# A minibinder against a Campylobacter DUF3828 protein

The starting design is a 90-residue helical minibinder that rests mainly through helices 3 and 4 on its target, a DUF3828 domain-containing protein from Campylobacter.

Target sequence: MKKALFFIICAILSASGSDVNSAKNSANDARISLVKSLYIKDTYFGDHKNALSASFRSVLMQDEASAGEGEVGCLDYDPIIGGQDVCDDAKYDFELGQRDTVVVTQTCPYGAQTIIYKLVRSGGDYKIDDIYDQDPSSGRAFSVKNQILNCLNQSKEHQ

Starting binder sequence: GEELVEKFGVFFSHPEVQQILRDAREGENSEGESRWAIDQVARQVRFISRAEGVPFEIVRRFKRLRRENRDRPFELLDLFYDLLDAVEDR

Predicted structure:
């Protein structure tokens, strides 16, 4: 078992709001809290633009603008879950990684996958600057932000 | 058909895709399990496309195939099995 014991911490240091009373030691980390906020039920990646850095938000908005009405842009899956569908009974483990990253392990009855969030500080708050989709066969991690950018460039070249 | 094998052979010839499909075919395929397998294949398609410089039009057609079959996971997975078998027969 990890030493990061996930227990509710009294949020005496928080200025307001009862939400802080549910936090645990690792869950009280601002980076962990930010990434956890993406996993609110019945939301999708596109609902969380305020959690993104200006750079990443711009790329996502550019992709959304490039799609025709009723069409899908270059990002055709939800990078938060690594696919189009929430896995039944999915469970999520959140760990701090190196250099302001958060590593999320999604586990379900059918398997598991790892999603890595790269964070930056912006105006005193953390923001998500990129998401990496890790290839289990090679261990390589592929940037979602760059995937969208490359596809947008290729789409322009094939018009 | 044979045209789908020509277009998507680059994906379905990869060991990672083949292993996902062999594992799925051996299991019981609830709707959730079928959707998971399709998502894992699509994830490998994204990795392969970037690593091997797959032509943009081939990637775009695979995305369209997934979109058109969003509500038919059993049928799409069966098509993936047919593609696997066709590639292995070449």
């Amino acid at each position: 078992m990890k030493k990061a014991l996930f227990f509710i911490i009294c949020a005496i240091l928080s200025a307001s709001g009862s939400d802080v009373n549910s936090a645990k030691n690792s869950a009280n980390d601002a980076r962990i809290s930010l990434v956890k906020s993406l996993y609110i039920k019945d939301t999708y990646f596109g609902d969380h633009k305020n959690a993104l850095s200006a750079s990443f938000r711009s790329v996502l908005m550019q992709d959304e603008a490039s799609a025709g009405e009723g069409e899908v842009g270059c990002l055709d899956y939800d990078p938060i879950i690594g696919g189009q569908d929430v896995c039944d009974d999915a469970k999520y483990d959140f760990e701090l990684g190196q250099r302001d990253t958060v590593v999320v392990t999604q586990t379900c009855p059918y398997g598991a996958q790892t999603i890595i969030y790269k964070l930056v500080r912006s105006g005193g708050d953390y923001k998500i600057d990129d998401i990496y989709d890790q290839d289990p066969s090679s261990g390589r991690a592929f940037s979602v932000k760059n995937q969208i950018l490359n596809c947008l460039n290729q789409s322009k070249e094939h018009q | 058909g044979e045209e789908l094998v020509e277009k998507f052979g680059v994906f379905f010839s990869h060991p990672e895709v083949q292993q996902i499909l062999r594992d799925a075919r051996e299991g019981e395929n609830s709707e959730g399990e079928s959707r998971w397998a399709i998502d894992q294949v699509a994830r490998q398609v994204r990795f392969i496309s970037r690593a091997e410089g797959v032509p943009f039009e081939i990637v775009r057609r695979f995305k369209r195939l997934r979109r058109e079959n969003r509500d038919r996971p059993f049928e799409l997975l069966d098509l993936f099995y047919d593609l696997l078998d066709a590639v292995e027969d070449r």

On binder helix 3, Trp36 and Phe47 supply aromatic packing, while Arg35, Arg43 and Arg46 pair with target aspartates. Helix 4 reaches target loops and the helix bearing target Gln154. Every structure and binding effect described here is computed, not measured.

## Helix 4 and the target's loops

What consequence does R66Y have for predicted binding? It becomes weaker. On binder helix 4, Arg66 both lies against target Gln84 and hydrogen-bonds to it, whereas tyrosine keeps only the packing. Binder Arg35 also loses its salt bridge to target Asp85. These polar losses probably explain the decline, and Arg66 stays.

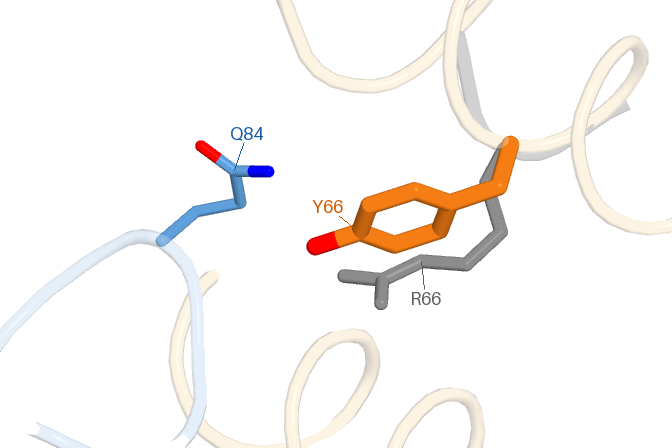
R66Y beside target Gln84, with the old side chain gray, the new one orange and the target's residues blue. Dashes in these pictures mark polar contacts in a single prediction; the text follows the consensus of the predictions, so the two can differ.

After G32S, how well is the binder expected to bind? Better than before. Glycine and serine alike only graze target Asp88 and Tyr110 in these models, so the contacts do not explain the gain. Replacing a flexible glycine may steady helix 3. G32S enters the working design.

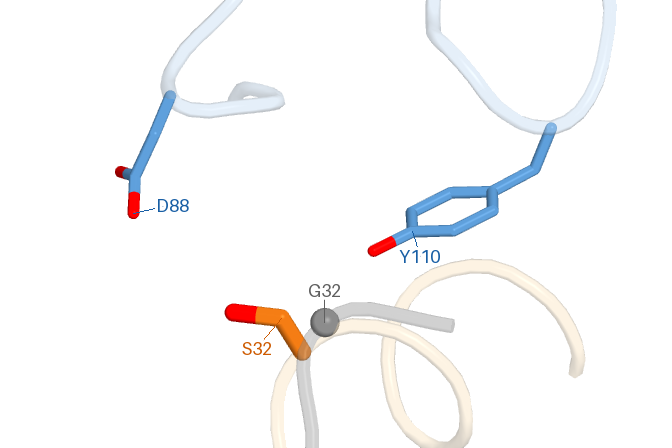
G32S near target Asp88 and Tyr110.

What verdict would you give F56T? Unfavourable; modelled binding goes down. The ring of binder Phe56 spreads across target Gln154, Ser155 and His158. The smaller threonine offers just a hydrogen bond to Gln154, apparently a poor exchange for that coverage, so Phe56 remains.

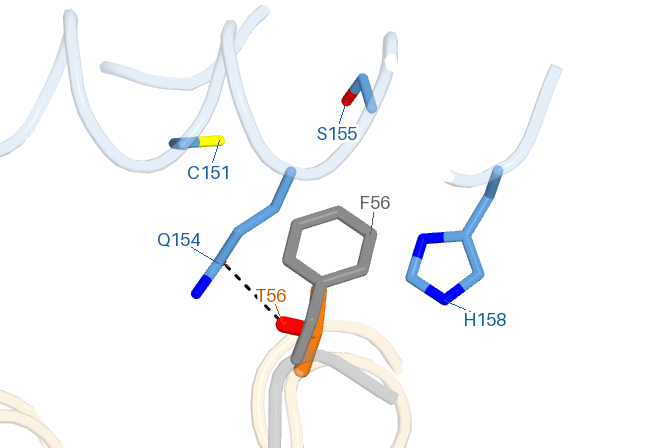
F56T with target Cys151, Gln154, Ser155 and His158.

## Helix 3 and the target's strands

Does the Q40L variant lose or gain predicted affinity relative to the working design? It loses a great deal and is set aside. Binder Gln40 only brushes target Gln113, yet the leucine variant cannot be placed reliably on the target. So light a contact does not explain the loss, though leucine may fit poorly in polar surroundings.

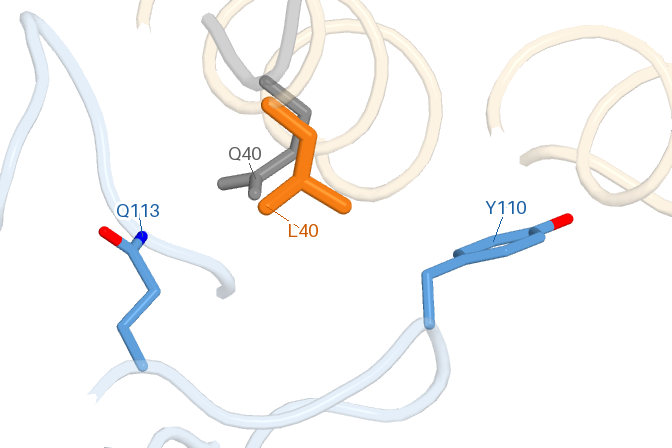
Q40L near target Tyr110 and Gln113.

Should E33W+F47R go into an affinity-maturation round? No; the pair is predicted to undermine binding severely. Binder Glu33 rests on target Tyr110, and binder Phe47 covers target Asp133, Gln134, Asp135 and Phe142. The variant has no dependable bound arrangement. Tryptophan may be too bulky, or arginine a poor substitute for a flat ring, but their effects cannot be separated.

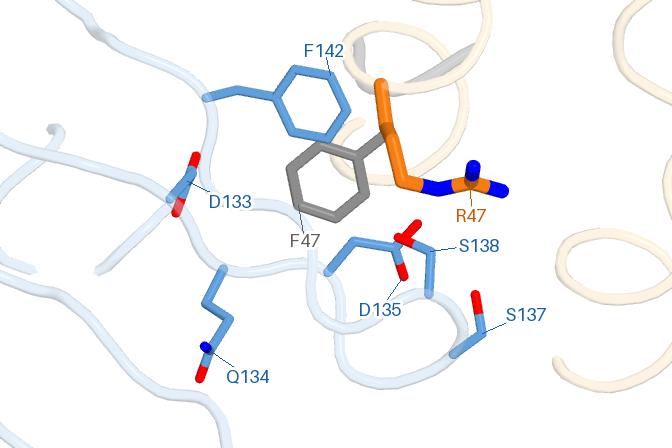
F47R laid onto the earlier design's pose, with target Asp133, Gln134, Asp135 and Phe142.

Imagine a binder that differs from the working design only by R43Y. How would its computed affinity compare? It is far lower. Binder Arg43 forms a salt bridge with target Asp133 and hydrogen-bonds to target Gln113 and the backbone of Thr114 and Gln134. Tyrosine lacks the charge and multiple donors for this network, which may be why no convincing complex emerges. Arg43 stays.

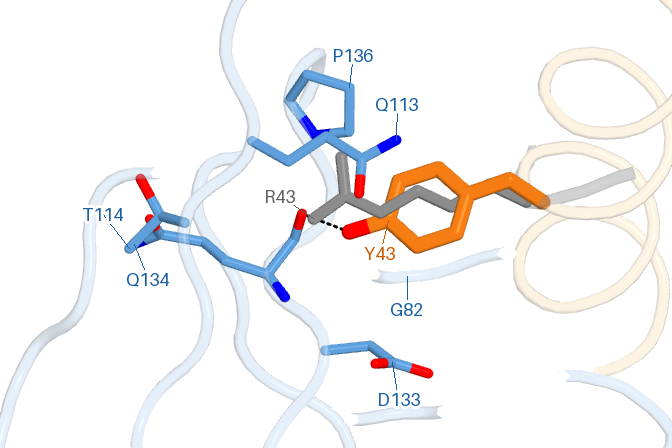
R43Y among target Gln113, Thr114, Asp133 and Gln134.

## Around target Asp85 and Asp133

What does D39Q do to modelled binding? It makes it much weaker. Binder Asp39 hydrogen-bonds to the backbone of target Gln84 and Asp85, despite the latter's like charge. Glutamine removes that repulsion but loses the Gln84 bond and shifts its packing toward target Gly82, while binder Arg66 lets go of Gln84 entirely. The shorter aspartate seems to fit this loop better and is retained.

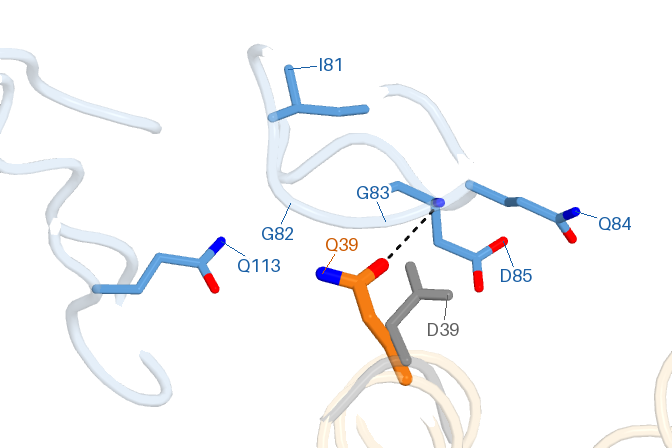
D39Q beside target Gly82, Gly83, Gln84 and Asp85.

After R70F, how well is the binder predicted to bind? Far less well than before. Arg70, in a binder loop, makes a salt bridge with target Asp85. Phenylalanine instead leans on target Gln84, and binder Asp39 loses its bond to the Asp85 backbone. The charge pair probably helps hold this region in register, and the arginine is kept.

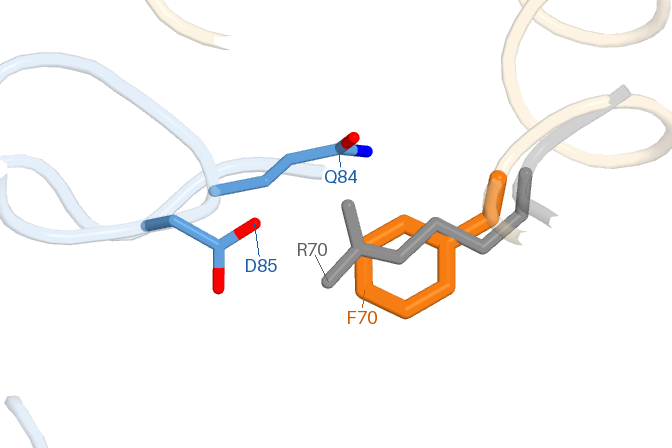
R70F with target Gln84 and Asp85.

What verdict does K63H+R70F earn? Strongly unfavourable; computed binding drops sharply. Histidine preserves the packing of binder Lys63 against target Asp76 but not its hydrogen bond to the backbone of target Cys74. Binder Phe70 again gives up the salt bridge, now hardly reaching the target. Since R70F alone is already very costly, the share due to K63H is unclear. Neither is carried forward.

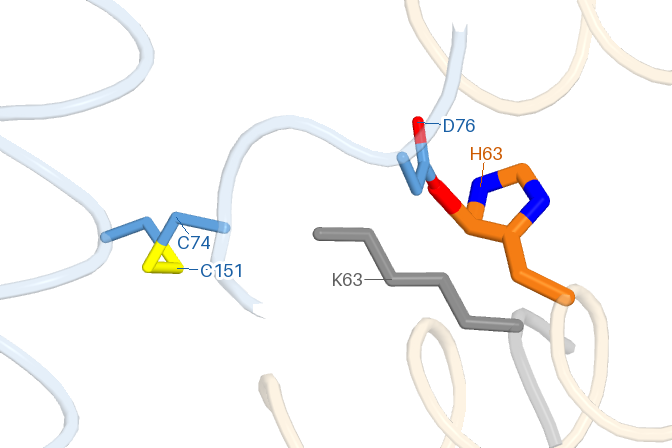
K63H near target Cys74, Asp76 and Cys151.

Could you tell me whether R43D gains or loses predicted affinity? It loses heavily and is dropped. A short, negative side chain replaces the arginine that reaches target Asp133 and the nearby backbone, and no trustworthy pose results. Repulsion may contribute, but neutral tyrosine also fares badly, suggesting that arginine's charge and hydrogen bonds are what matter.

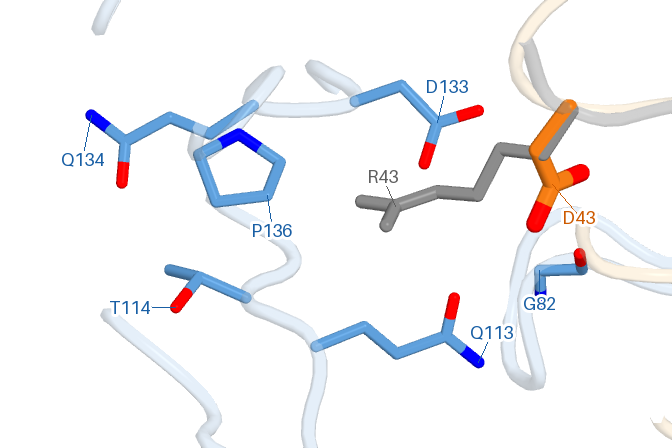
R43D laid onto the earlier design's pose, with target Gln113, Thr114, Asp133 and Gln134.

## The rim of the interface

Should E16A+R60Q be taken into affinity maturation? Yes; the pair is predicted to boost binding. On binder helix 2, Glu16 touches target Ser137, while alanine makes no lasting contact. Neither arginine nor glutamine at binder position 60 holds the target steadily. Binder Asp39 also loses its packing on target Gln84, and binder Arg43 its hydrogen bond to target Gln113. The contacts do not explain the gain, and neither mutation can be credited alone. Both join G32S in the working design.

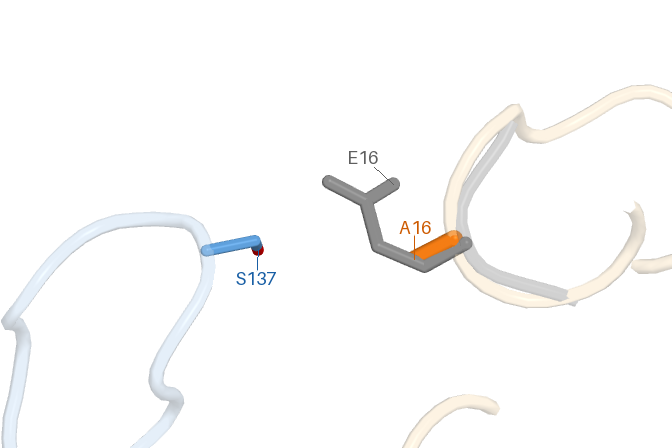
E16A beside target Ser137.

Suppose the working design is changed only by S32V+F56Q. How would its modelled affinity compare? It is much lower. In the current model, binder Ser32 hydrogen-bonds to target Asp88 and Tyr110, but valine merely rests on Tyr110. Binder Gln56 gains hydrogen bonds to target Ser155 while losing the ring's contact with target His158. Binder Gln40 also gives up a hydrogen bond it now makes to target Gln113. Either mutation could be responsible, and neither is kept.

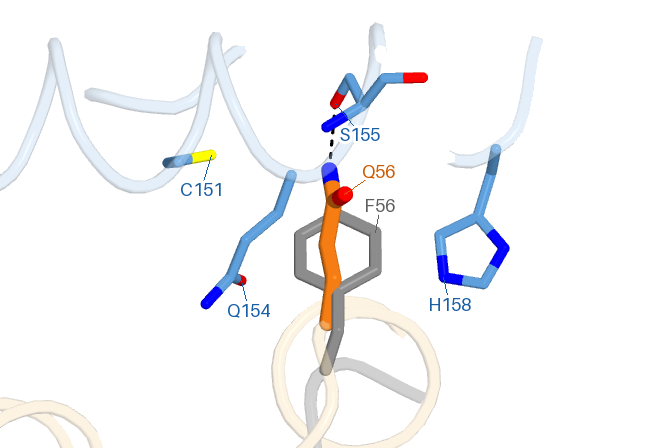
F56Q with target Cys151, Gln154, Ser155 and His158.

What consequence does E57D have? Essentially none; predicted binding is about the same. Both acids on binder helix 4 only skim target His158, so shortening the side chain while keeping its charge probably disturbs little. The working design retains Glu57.

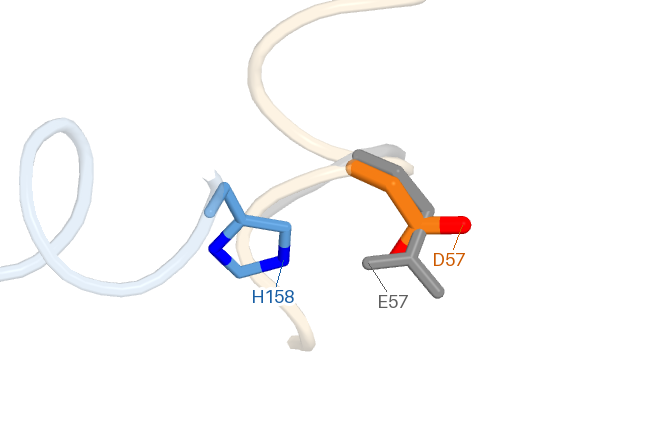
E57D near target His158.

## The C-terminal part of helix 3

After R46M, how well is the binder expected to bind? Much less well. Binder Arg46 lies against target Tyr77, hydrogen-bonds to the backbone of target Gly82 and pairs with target Asp133. Methionine is long but cannot replace those polar interactions, a likely reason the variant finds no reliable placement. Arg46 remains.

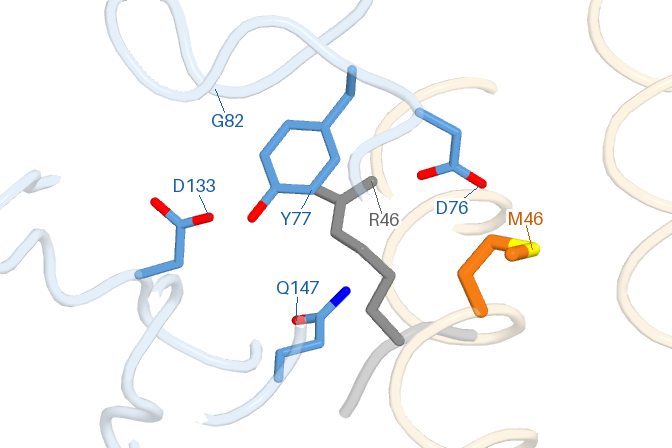
R46M among target Tyr77, Gly82 and Asp133.

What verdict would you give R50M? Favourable; predicted binding goes up. Binder Arg50 contacts target Phe142, whereas methionine reaches both Phe142 and Gln147. Binder Ala51 now settles against Phe142 too. With no salt bridge to lose here, a flexible nonpolar side chain probably suits the aromatic surface better. R50M is carried forward.

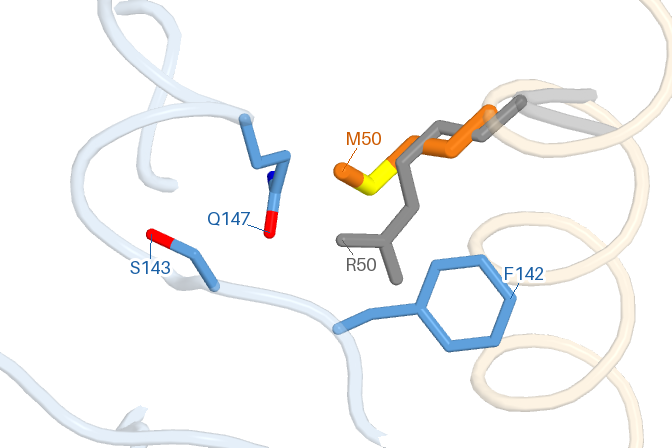
R50M with target Phe142, Ser143 and Gln147.

## The whole interface

The best design in the series carries E16A+G32S+R50M+R60Q. Its predicted binding is far better than that of the start, and its interface is modelled with confidence.

Final binder sequence: GEELVEKFGVFFSHPAVQQILRDAREGENSESESRWAIDQVARQVRFISMAEGVPFEIVQRFKRLRRENRDRPFELLDLFYDLLDAVEDR

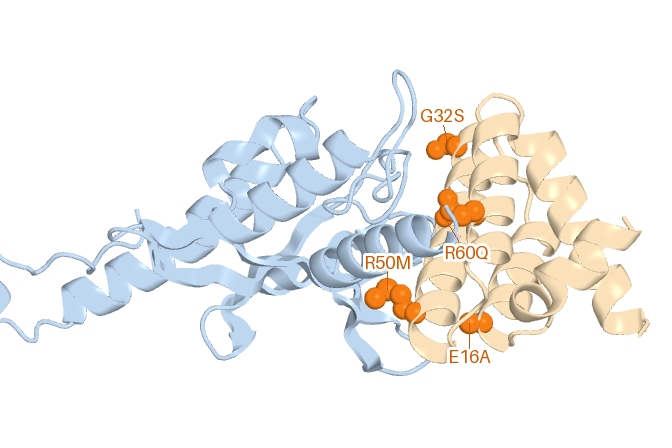
The final complex, with the target pale blue, the binder pale orange and the side chains that differ from the start as orange spheres.

The predictions favour arginines facing the target's acids: binder Arg43 and Arg46 at target Asp133, and binder Arg70 at target Asp85. They also prefer a short acid at binder position 39 for bonding to the loop backbone, glutamine at 40 and arginine at 66. Binder Phe56 and Met50 provide nonpolar packing, and a small polar serine suits position 32. Binder Arg35, Trp36 and Phe47 also carry the modelled interface, though none is tested alone.

The changes to avoid are removing an arginine that pairs with a target aspartate, putting glutamine at 39 or leucine at 40, and trading the ring at 56 for a polar side chain. Methionine is favoured where arginine only packs, as against target Phe142, and disfavoured where arginine also supplies a salt bridge.